Biochemist: This site on a GNAT family acetyltransferase from the Terrabacteria group sets a helix rich in aromatic rings beside loops and strands bearing acidic side chains. How does a minibinder satisfy both surfaces?

The target is: MLTFQPVTPENEAHVARIFAGDEAQYWVHYNTYWLDNSRTVPGVEARLIYEAGASEPLGFIAYGQHYADEALTEAVLGSLEIIHMVIDAPHQRRGYGREATLQAIRALRDWPGQHRIVIAHNPSNGPARHLYESLGFVVCGENYDGDPLLELQGDPQ

The 69-residue starting binder is: MDPELRAALRFFAKSKWSPDMSLAQKKKALVIIYRKIEFYGYSYEEFKDFMYEELGVPPEEVDEVMASQ

Computed backbone of the complex, before any changes:
Amino acid sequence: MLTFQPVTPENEAHVARIFAGDEAQYWVHYNTYWLDNSRTVPGVEARLIYEAGASEPLGFIAYGQHYADEALTEAVLGSLEIIHMVIDAPHQRRGYGREATLQAIRALRDWPGQHRIVIAHNPSNGPARHLYESLGFVVCGENYDGDPLLELQGDPQ
Amino acid sequence: MDPELRAALRFFAKSKWSPDMSLAQKKKALVIIYRKIEFYGYSYEEFKDFMYEELGVPPEEVDEVMASQ
Repeated sequence: MLTFQPVTPENEAHVARIFAGDEAQYWVHYNTYWLDNSRTVPGVEARLIYEAGASEPLGFIAYGQHYADEALTEAVLGSLEIIHMVIDAPHQRRGYGREATLQAIRALRDWPGQHRIVIAHNPSNGPARHLYESLGFVVCGENYDGDPLLELQGDPQ
Repeated sequence: MDPELRAALRFFAKSKWSPDMSLAQKKKALVIIYRKIEFYGYSYEEFKDFMYEELGVPPEEVDEVMASQ
């Protein structure tokens, strides 16, 4: 079972050390970018992902309010997003991506009100697309980066 | 340009651009990449420099594609 823990001064150093593969500077940039946005942008949450009882995180996630624009100024009413998710390279291909997605969906469903849930993926990331479709996500358009945007249809149970 | 940002933009640009794309696909890709670079405060000339240096796209091709309809 995974837990999402707040980023604190004690664990923050881990954010810069979580990356999915060869482009470490890419992951350091976007992890830091979303952590900073979680501190300044309404409705953006950032968390370190832990396996229950573990002292070290296995991933990083940002989720919350869906914004239609890169400047994060146009909140999409009634829409929440799994914005950015990284499973650290040593922990990949162990089902943690699926578990983290399910945990994020549960967290977003506890959000006040009724909401659709969306996620985007790099168009070349076939494994991510396949995972999201297996959970009941369906393509509904593109985001501001031109990536496929998918909306959760029904309960992923 | 900060090295972490440059690496992120290179990865992003490579995810959008292929030399084998149709003209329409190339136009869409360049508009998307330029918009991201402009978001970080860089000019069109700096965008062309970036495309040449990181992806090997000639600046004249960028101009030609961006001017297409």

Structural biologist: It uses its first two helices, each of which reaches both surfaces. Every structure and binding effect here is a computed estimate, presumably sensible, rather than a measurement.

Biochemist: The first round combines E4H, S15A, K16Y and K36E. What do those binder residues touch, and what happens?

Structural biologist: Glu4 rests against target Gln25 and Val28, and Ser15 grazes Asn122 and Pro123. Lys16 hydrogen-bonds to the target's Asp145 backbone and pairs with Asp147, while Lys36 forms salt bridges with Glu70 and Asp145. The result is a large predicted loss, with no reliable placement of the binder. Removing two lysines from an acidic surface is a plausible cause, though the four mutations cannot be separated here.

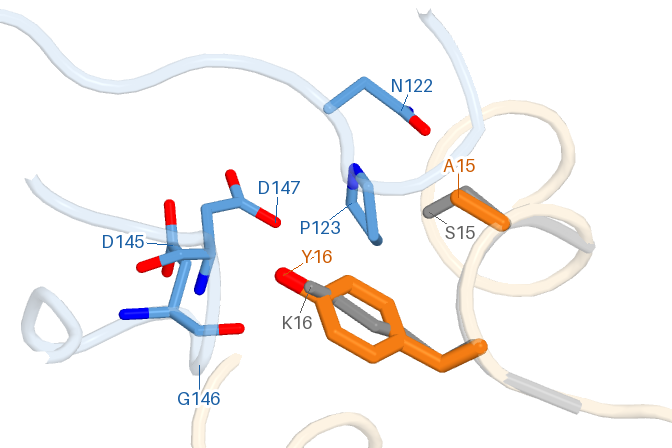
K16Y and S15A are overlaid on the earlier pose near target Asn122, Pro123, Asp145 and Asp147, with old side chains gray, new ones orange and target residues blue. In every panel, a dashed line is a polar contact in that particular model; the text goes by what most predictions agree on, which may be fewer bonds.

Biochemist: What about E4H with F12N, where binder Phe12 lies against target Asp145?

Structural biologist: Predicted binding is about level, so the starting design stays. His4 keeps the contacts with target Gln25 and Val28 and adds His29, while Asn12 has no lasting partner. New contacts elsewhere on the first helix, including binder Leu5 with target His29, may offset the missing ring.

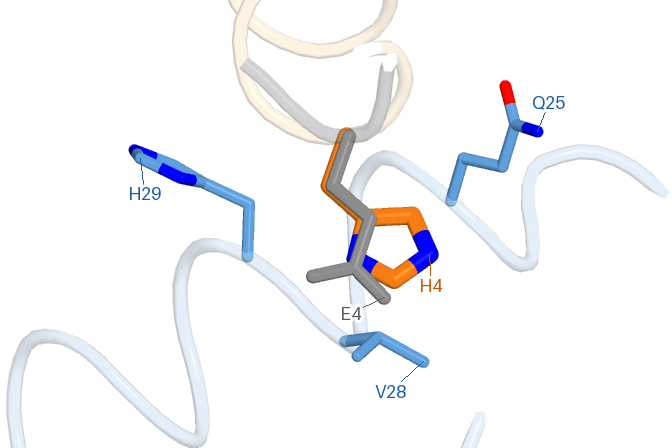
E4H is shown beside target Gln25, Val28 and His29.

Biochemist: And K36E alone, at the second-helix lysine that bridges target Glu70 and Asp145?

Structural biologist: That brings a predicted loss. The binder has no dependable pose, so I cannot describe new contacts, but a carboxylate between two others would probably turn attraction into repulsion.

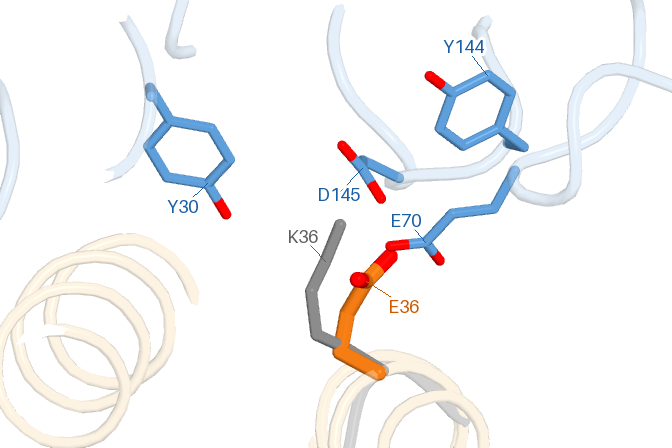
K36E is overlaid on the earlier pose near target Glu70 and Asp145.

Biochemist: Binder Tyr40, on the second helix, leans on target His29 and hydrogen-bonds to it. How does Y40L fare?

Structural biologist: A loss is predicted. Leu40 finds no stable contact, and binder Ala7 and Ala8 lose contacts with the target helix, although Lys36 gains a hydrogen bond to target Tyr30. Leucine probably lacks the reach and flat face to engage His29.

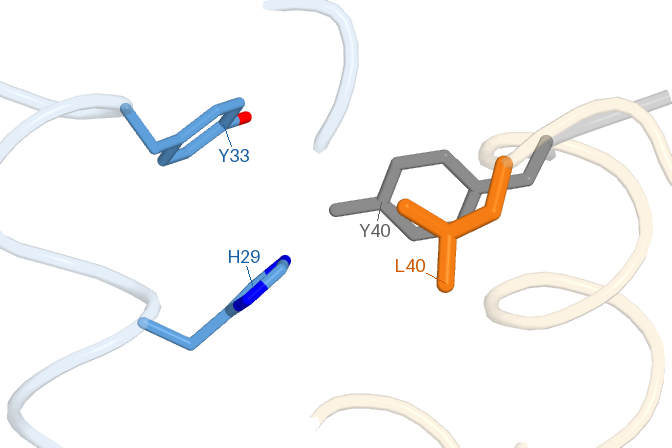
Y40L is shown with target His29 and Tyr33.

Biochemist: Back at the lysine between target Glu70 and Asp145, what does K36Y do?

Structural biologist: It causes a large predicted loss, and no trustworthy pose emerges. Since a neutral replacement also does poorly, repulsion cannot be the whole story. The position seems to need lysine's positive charge, and perhaps its slender shape.

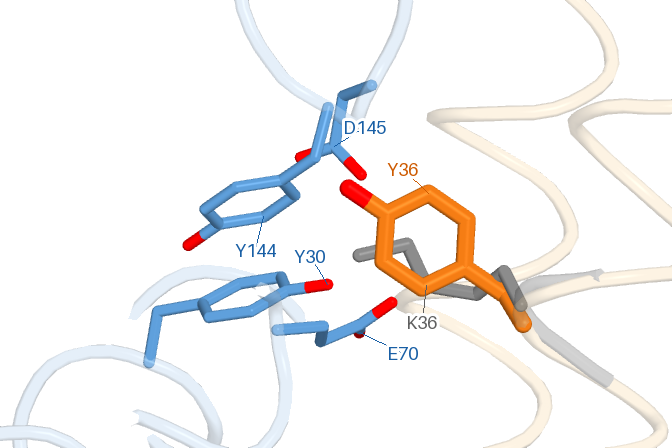
K36Y is overlaid on the earlier pose among target Tyr30, Glu70, Tyr144 and Asp145.

Biochemist: Binder Ile32, also on the second helix, sits against target Asp145. What comes of I32L?

Structural biologist: A predicted gain, making this the best design so far. Leu32 covers both Asp145 and Gly146 of the target, and binder Lys16 adds a hydrogen bond to the Gly146 backbone, though Ala8 loses target Tyr26. Moving the side chain's branch outward likely improves the fit against this turn.

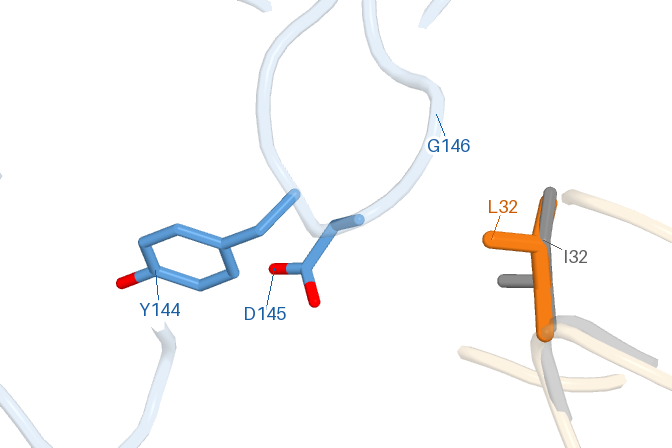
I32L is shown beside target Tyr144, Asp145 and Gly146.

Biochemist: With that leucine on target Asp145 and Gly146, what about L32N?

Structural biologist: The prediction is a loss. Asn32 only skims those residues, despite added contacts elsewhere, including a hydrogen bond from binder Ser15 to target Asn122. Asparagine is close to leucine in size, which suggests that nonpolar surface matters here.

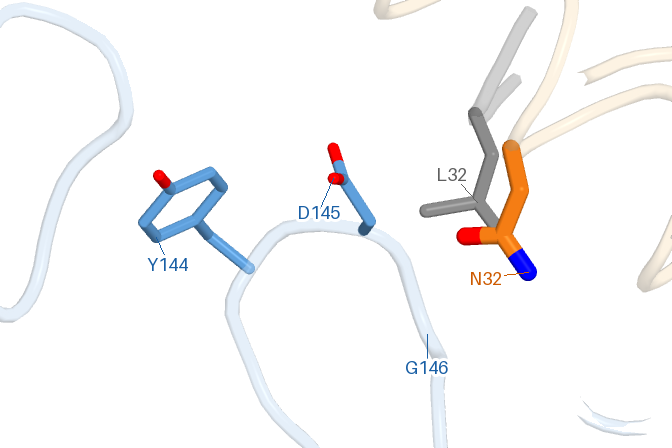
L32N is shown near target Asp145 and Gly146.

Biochemist: The next round pairs E4I with R35K. In the best design so far, binder Glu4 touches target Gln25, Val28 and His29, and Arg35 just brushes Tyr144.

Structural biologist: Together they give a predicted gain, and both carry forward. Each new residue keeps the same partners. Binder Ala8 trades target Tyr30 for Tyr26, Phe11 picks up Glu23, and Lys16 loses its bond to Gly146. Isoleucine may suit the nonpolar Val28 better than glutamate does, but neither mutation is tested alone.

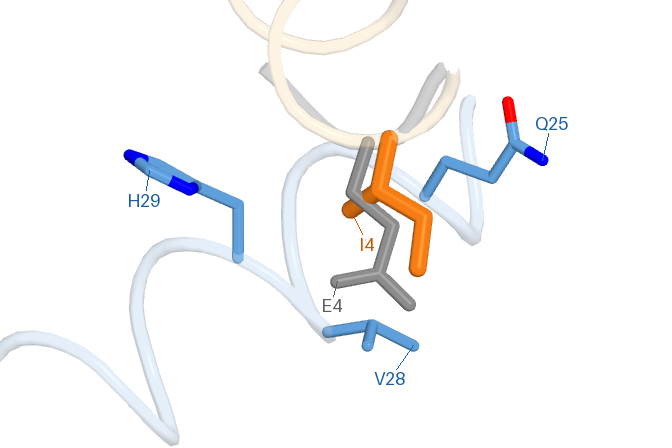
E4I is shown against target Gln25, Val28 and His29.

Biochemist: How about F12H with K16Y? Binder Phe12 touches target Asp145, and Lys16 holds that residue's backbone and the Asp147 side chain.

Structural biologist: The pair produces a large predicted loss. His12 still touches Asp145, while Tyr16 meets target Pro123 and hydrogen-bonds to Asp147. The salt bridge and backbone bond are gone, which may explain the result, although the more polar ring at position 12 could contribute.

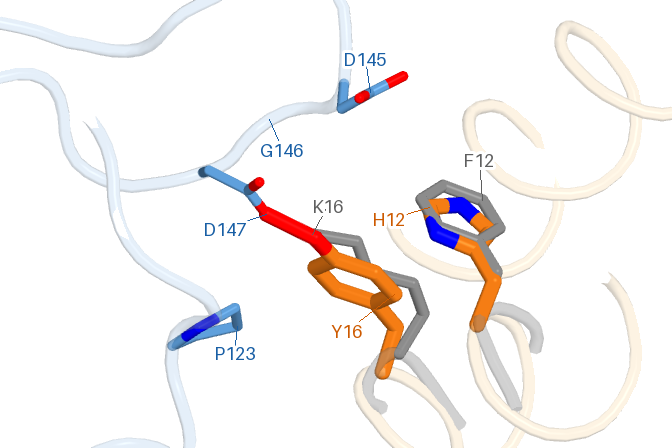
K16Y and F12H are shown with target Pro123, Asp145 and Asp147.

Biochemist: Then come A7G, R10K, P19V and Y40W. Where do they sit, and what follows?

Structural biologist: On the binder's first helix, Ala7 touches target Gln25 and Arg10 grazes Glu23. Pro19 is in a loop with no regular target contact, and Tyr40 holds target His29. This set yields a predicted gain and becomes the best design so far. Trp40 spans target His29 and Tyr33, and binder Leu5 also reaches His29. Gly7 hardly meets Gln25, and Lys10 and Val19 have no lasting partners. The broader ring is an appealing explanation, but its share is not isolated.

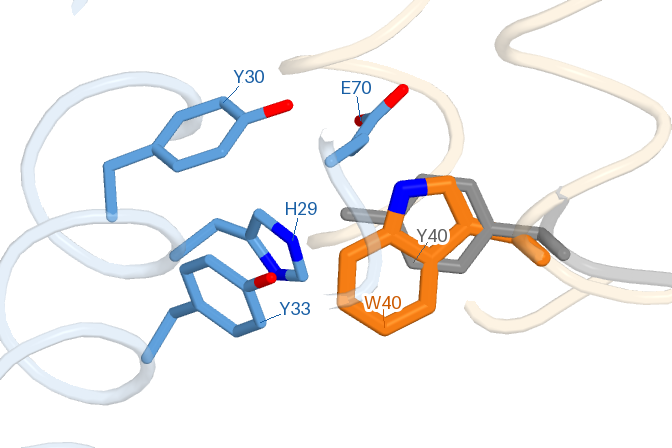
Y40W is shown among target His29, Tyr30, Tyr33 and Glu70.

Biochemist: What if W40L replaces that tryptophan lying across target His29 and Tyr33?

Structural biologist: It comes out as a predicted loss. Leu40 holds neither ring. Leucine now trails both tyrosine and tryptophan, supporting the idea that this position needs a large aromatic side chain.

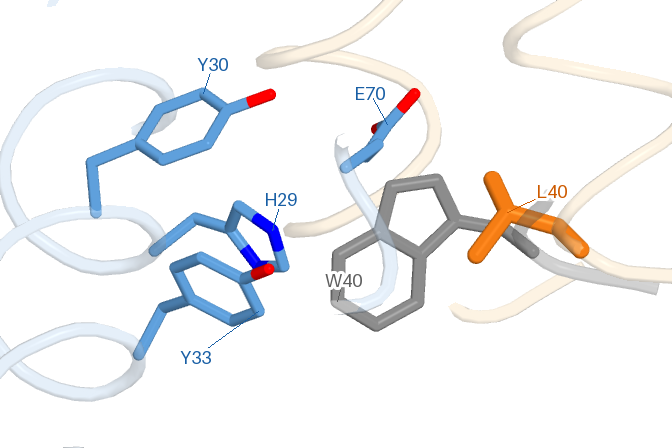
W40L is shown near target His29 and Tyr33.

Biochemist: Binder Tyr52, on the third helix, has no consistent contact with the target. Does Y52W matter?

Structural biologist: Predicted binding is essentially unchanged, and the mutation is not kept. Trp52 does not engage the target either, so the larger ring presumably has nothing to act on.

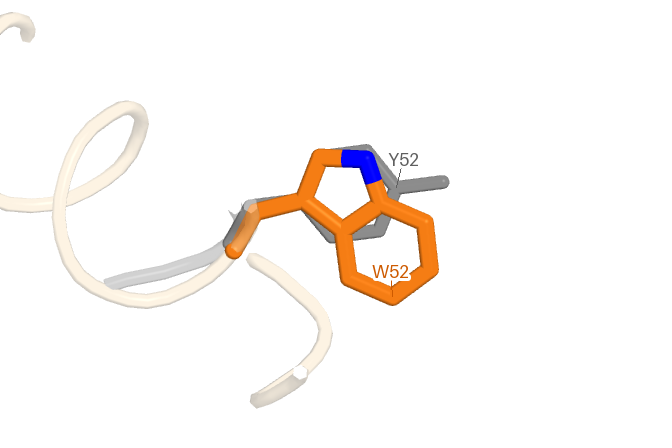
Y52W is shown with no target residue close enough to draw.

Biochemist: And S22T with S68A, at two binder loop serines without regular target partners?

Structural biologist: Neither gain nor loss is predicted, so the serines stay. Both replacements remain off the interface, which probably explains the indifference.

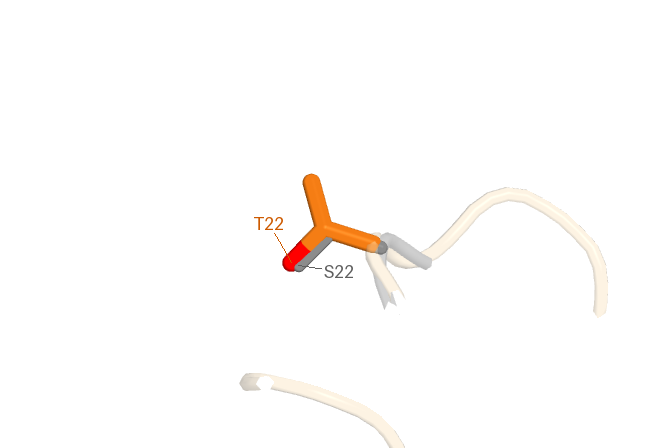
S22T is shown without any target residue in drawing range.

Biochemist: Another round combines F11Q, K35R, F39R and W40F. What is there beforehand, and how does it go?

Structural biologist: Binder Phe11 lies on target Glu23 and Tyr26, Lys35 brushes Tyr144, Phe39 covers Glu70 and Ala71, and Trp40 spans His29 and Tyr33. The predicted loss is large. Gln11 and Arg39 keep the same neighbours, and Arg35 hydrogen-bonds to the Tyr144 backbone, but Phe40 reaches only His29. Binder Leu5 also loses target His29, and Leu32 loses Gly146. Reduced aromatic surface may be responsible, though no single mutation can be blamed.

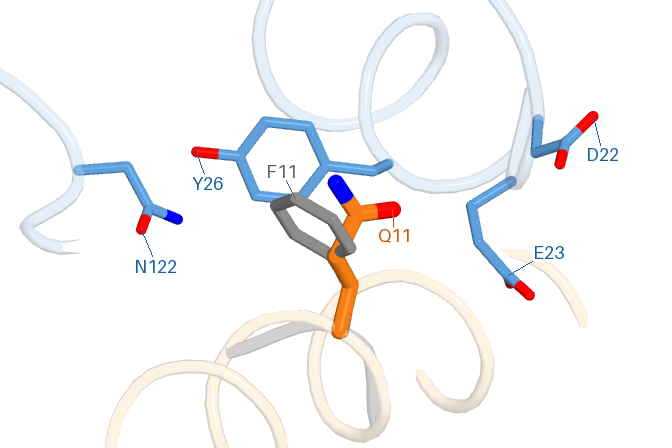
F11Q is shown with target Asp22, Glu23, Tyr26 and Asn122.

Biochemist: Binder Leu32 rests on target Asp145 and Gly146, in an acidic neighbourhood. What does L32R do?

Structural biologist: It leads to a predicted loss. Arg32 forms a salt bridge with target Glu142 and still touches Gly146, but no longer rests on Asp145. An exposed ion pair apparently does not repay the loss of leucine's close fit.

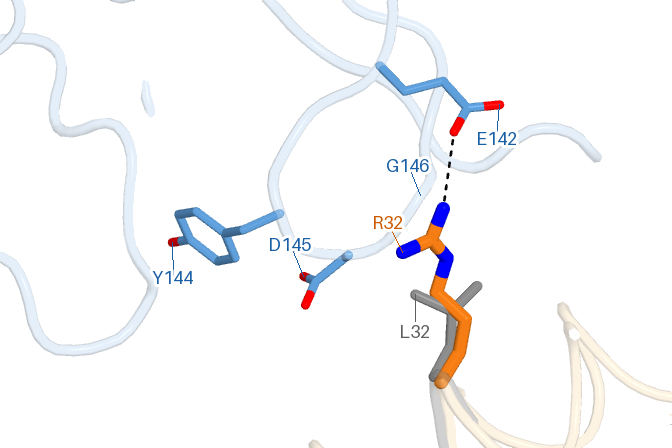
L32R is shown beside target Glu142, Asp145 and Gly146.

Biochemist: What about E38R and E46D, at glutamates on the binder's second and third helices that have no firm target contact?

Structural biologist: The prediction stays about the same, and neither is kept. Arg38 and Asp46 also lack target partners, so making the binder more positive away from the interface seems to offer little.

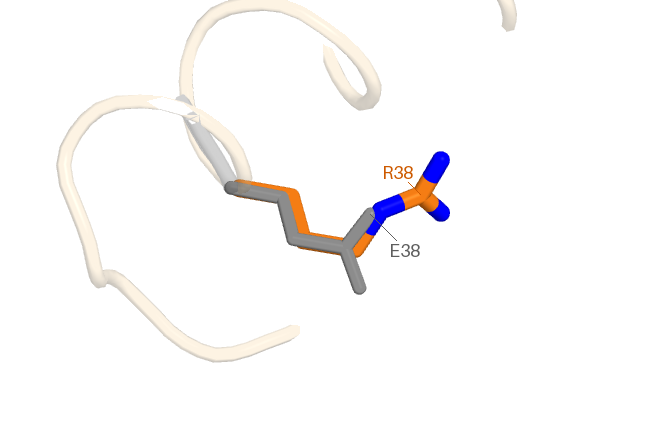
E38R is shown with no target residue near enough to include.

Biochemist: Which design comes out best overall?

Structural biologist: The one carrying E4I, A7G, R10K, P19V, I32L, R35K and Y40W. It shows a large predicted gain over the start, with a confidently modelled interface.

Its sequence is: MDPILRGALKFFAKSKWSVDMSLAQKKKALVLIYKKIEFWGYSYEEFKDFMYEELGVPPEEVDEVMASQ

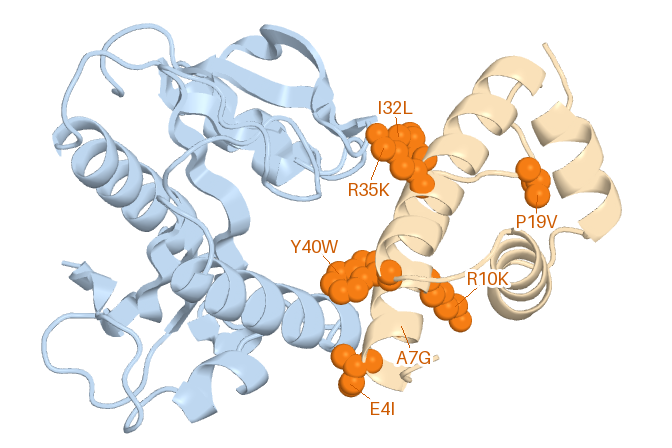
The whole final complex is shown with the target pale blue, the binder pale orange and the side chains that differ from the start as orange spheres.

Biochemist: So what does this target want from a binder?

Structural biologist: The predictions favor lysines placed directly against its acidic groups: binder Lys36 between target Glu70 and Asp145, and Lys16 at Asp147 and the Asp145 backbone. The evidence is firmest for Lys36, since Lys16 changes only alongside other residues. Binder Lys28 also pairs with target Glu142, but is never varied. Amid these charges, position 32 does best with nonpolar leucine fitted against target Asp145 and Gly146.

Along the target helix, they favor a broad aromatic at binder position 40, with tryptophan reaching both His29 and Tyr33. Nonpolar Ile4, Leu5 and Ala8 together cover target Tyr26, Val28 and His29. Binder Phe11, on target Glu23 and Tyr26, and Phe39, on Glu70 and Ala71, look worth keeping, though they are only changed together. Binder Phe12 touches Asp145 but may be more tolerant.

The predictions argue against glutamate or tyrosine at 36, asparagine or arginine at 32, leucine at 40, and stripping several interface rings at once. Rounds confined to positions off the interface make little difference, and a new hydrogen bond or salt bridge is no assurance of a predicted gain when existing contacts are given up for it.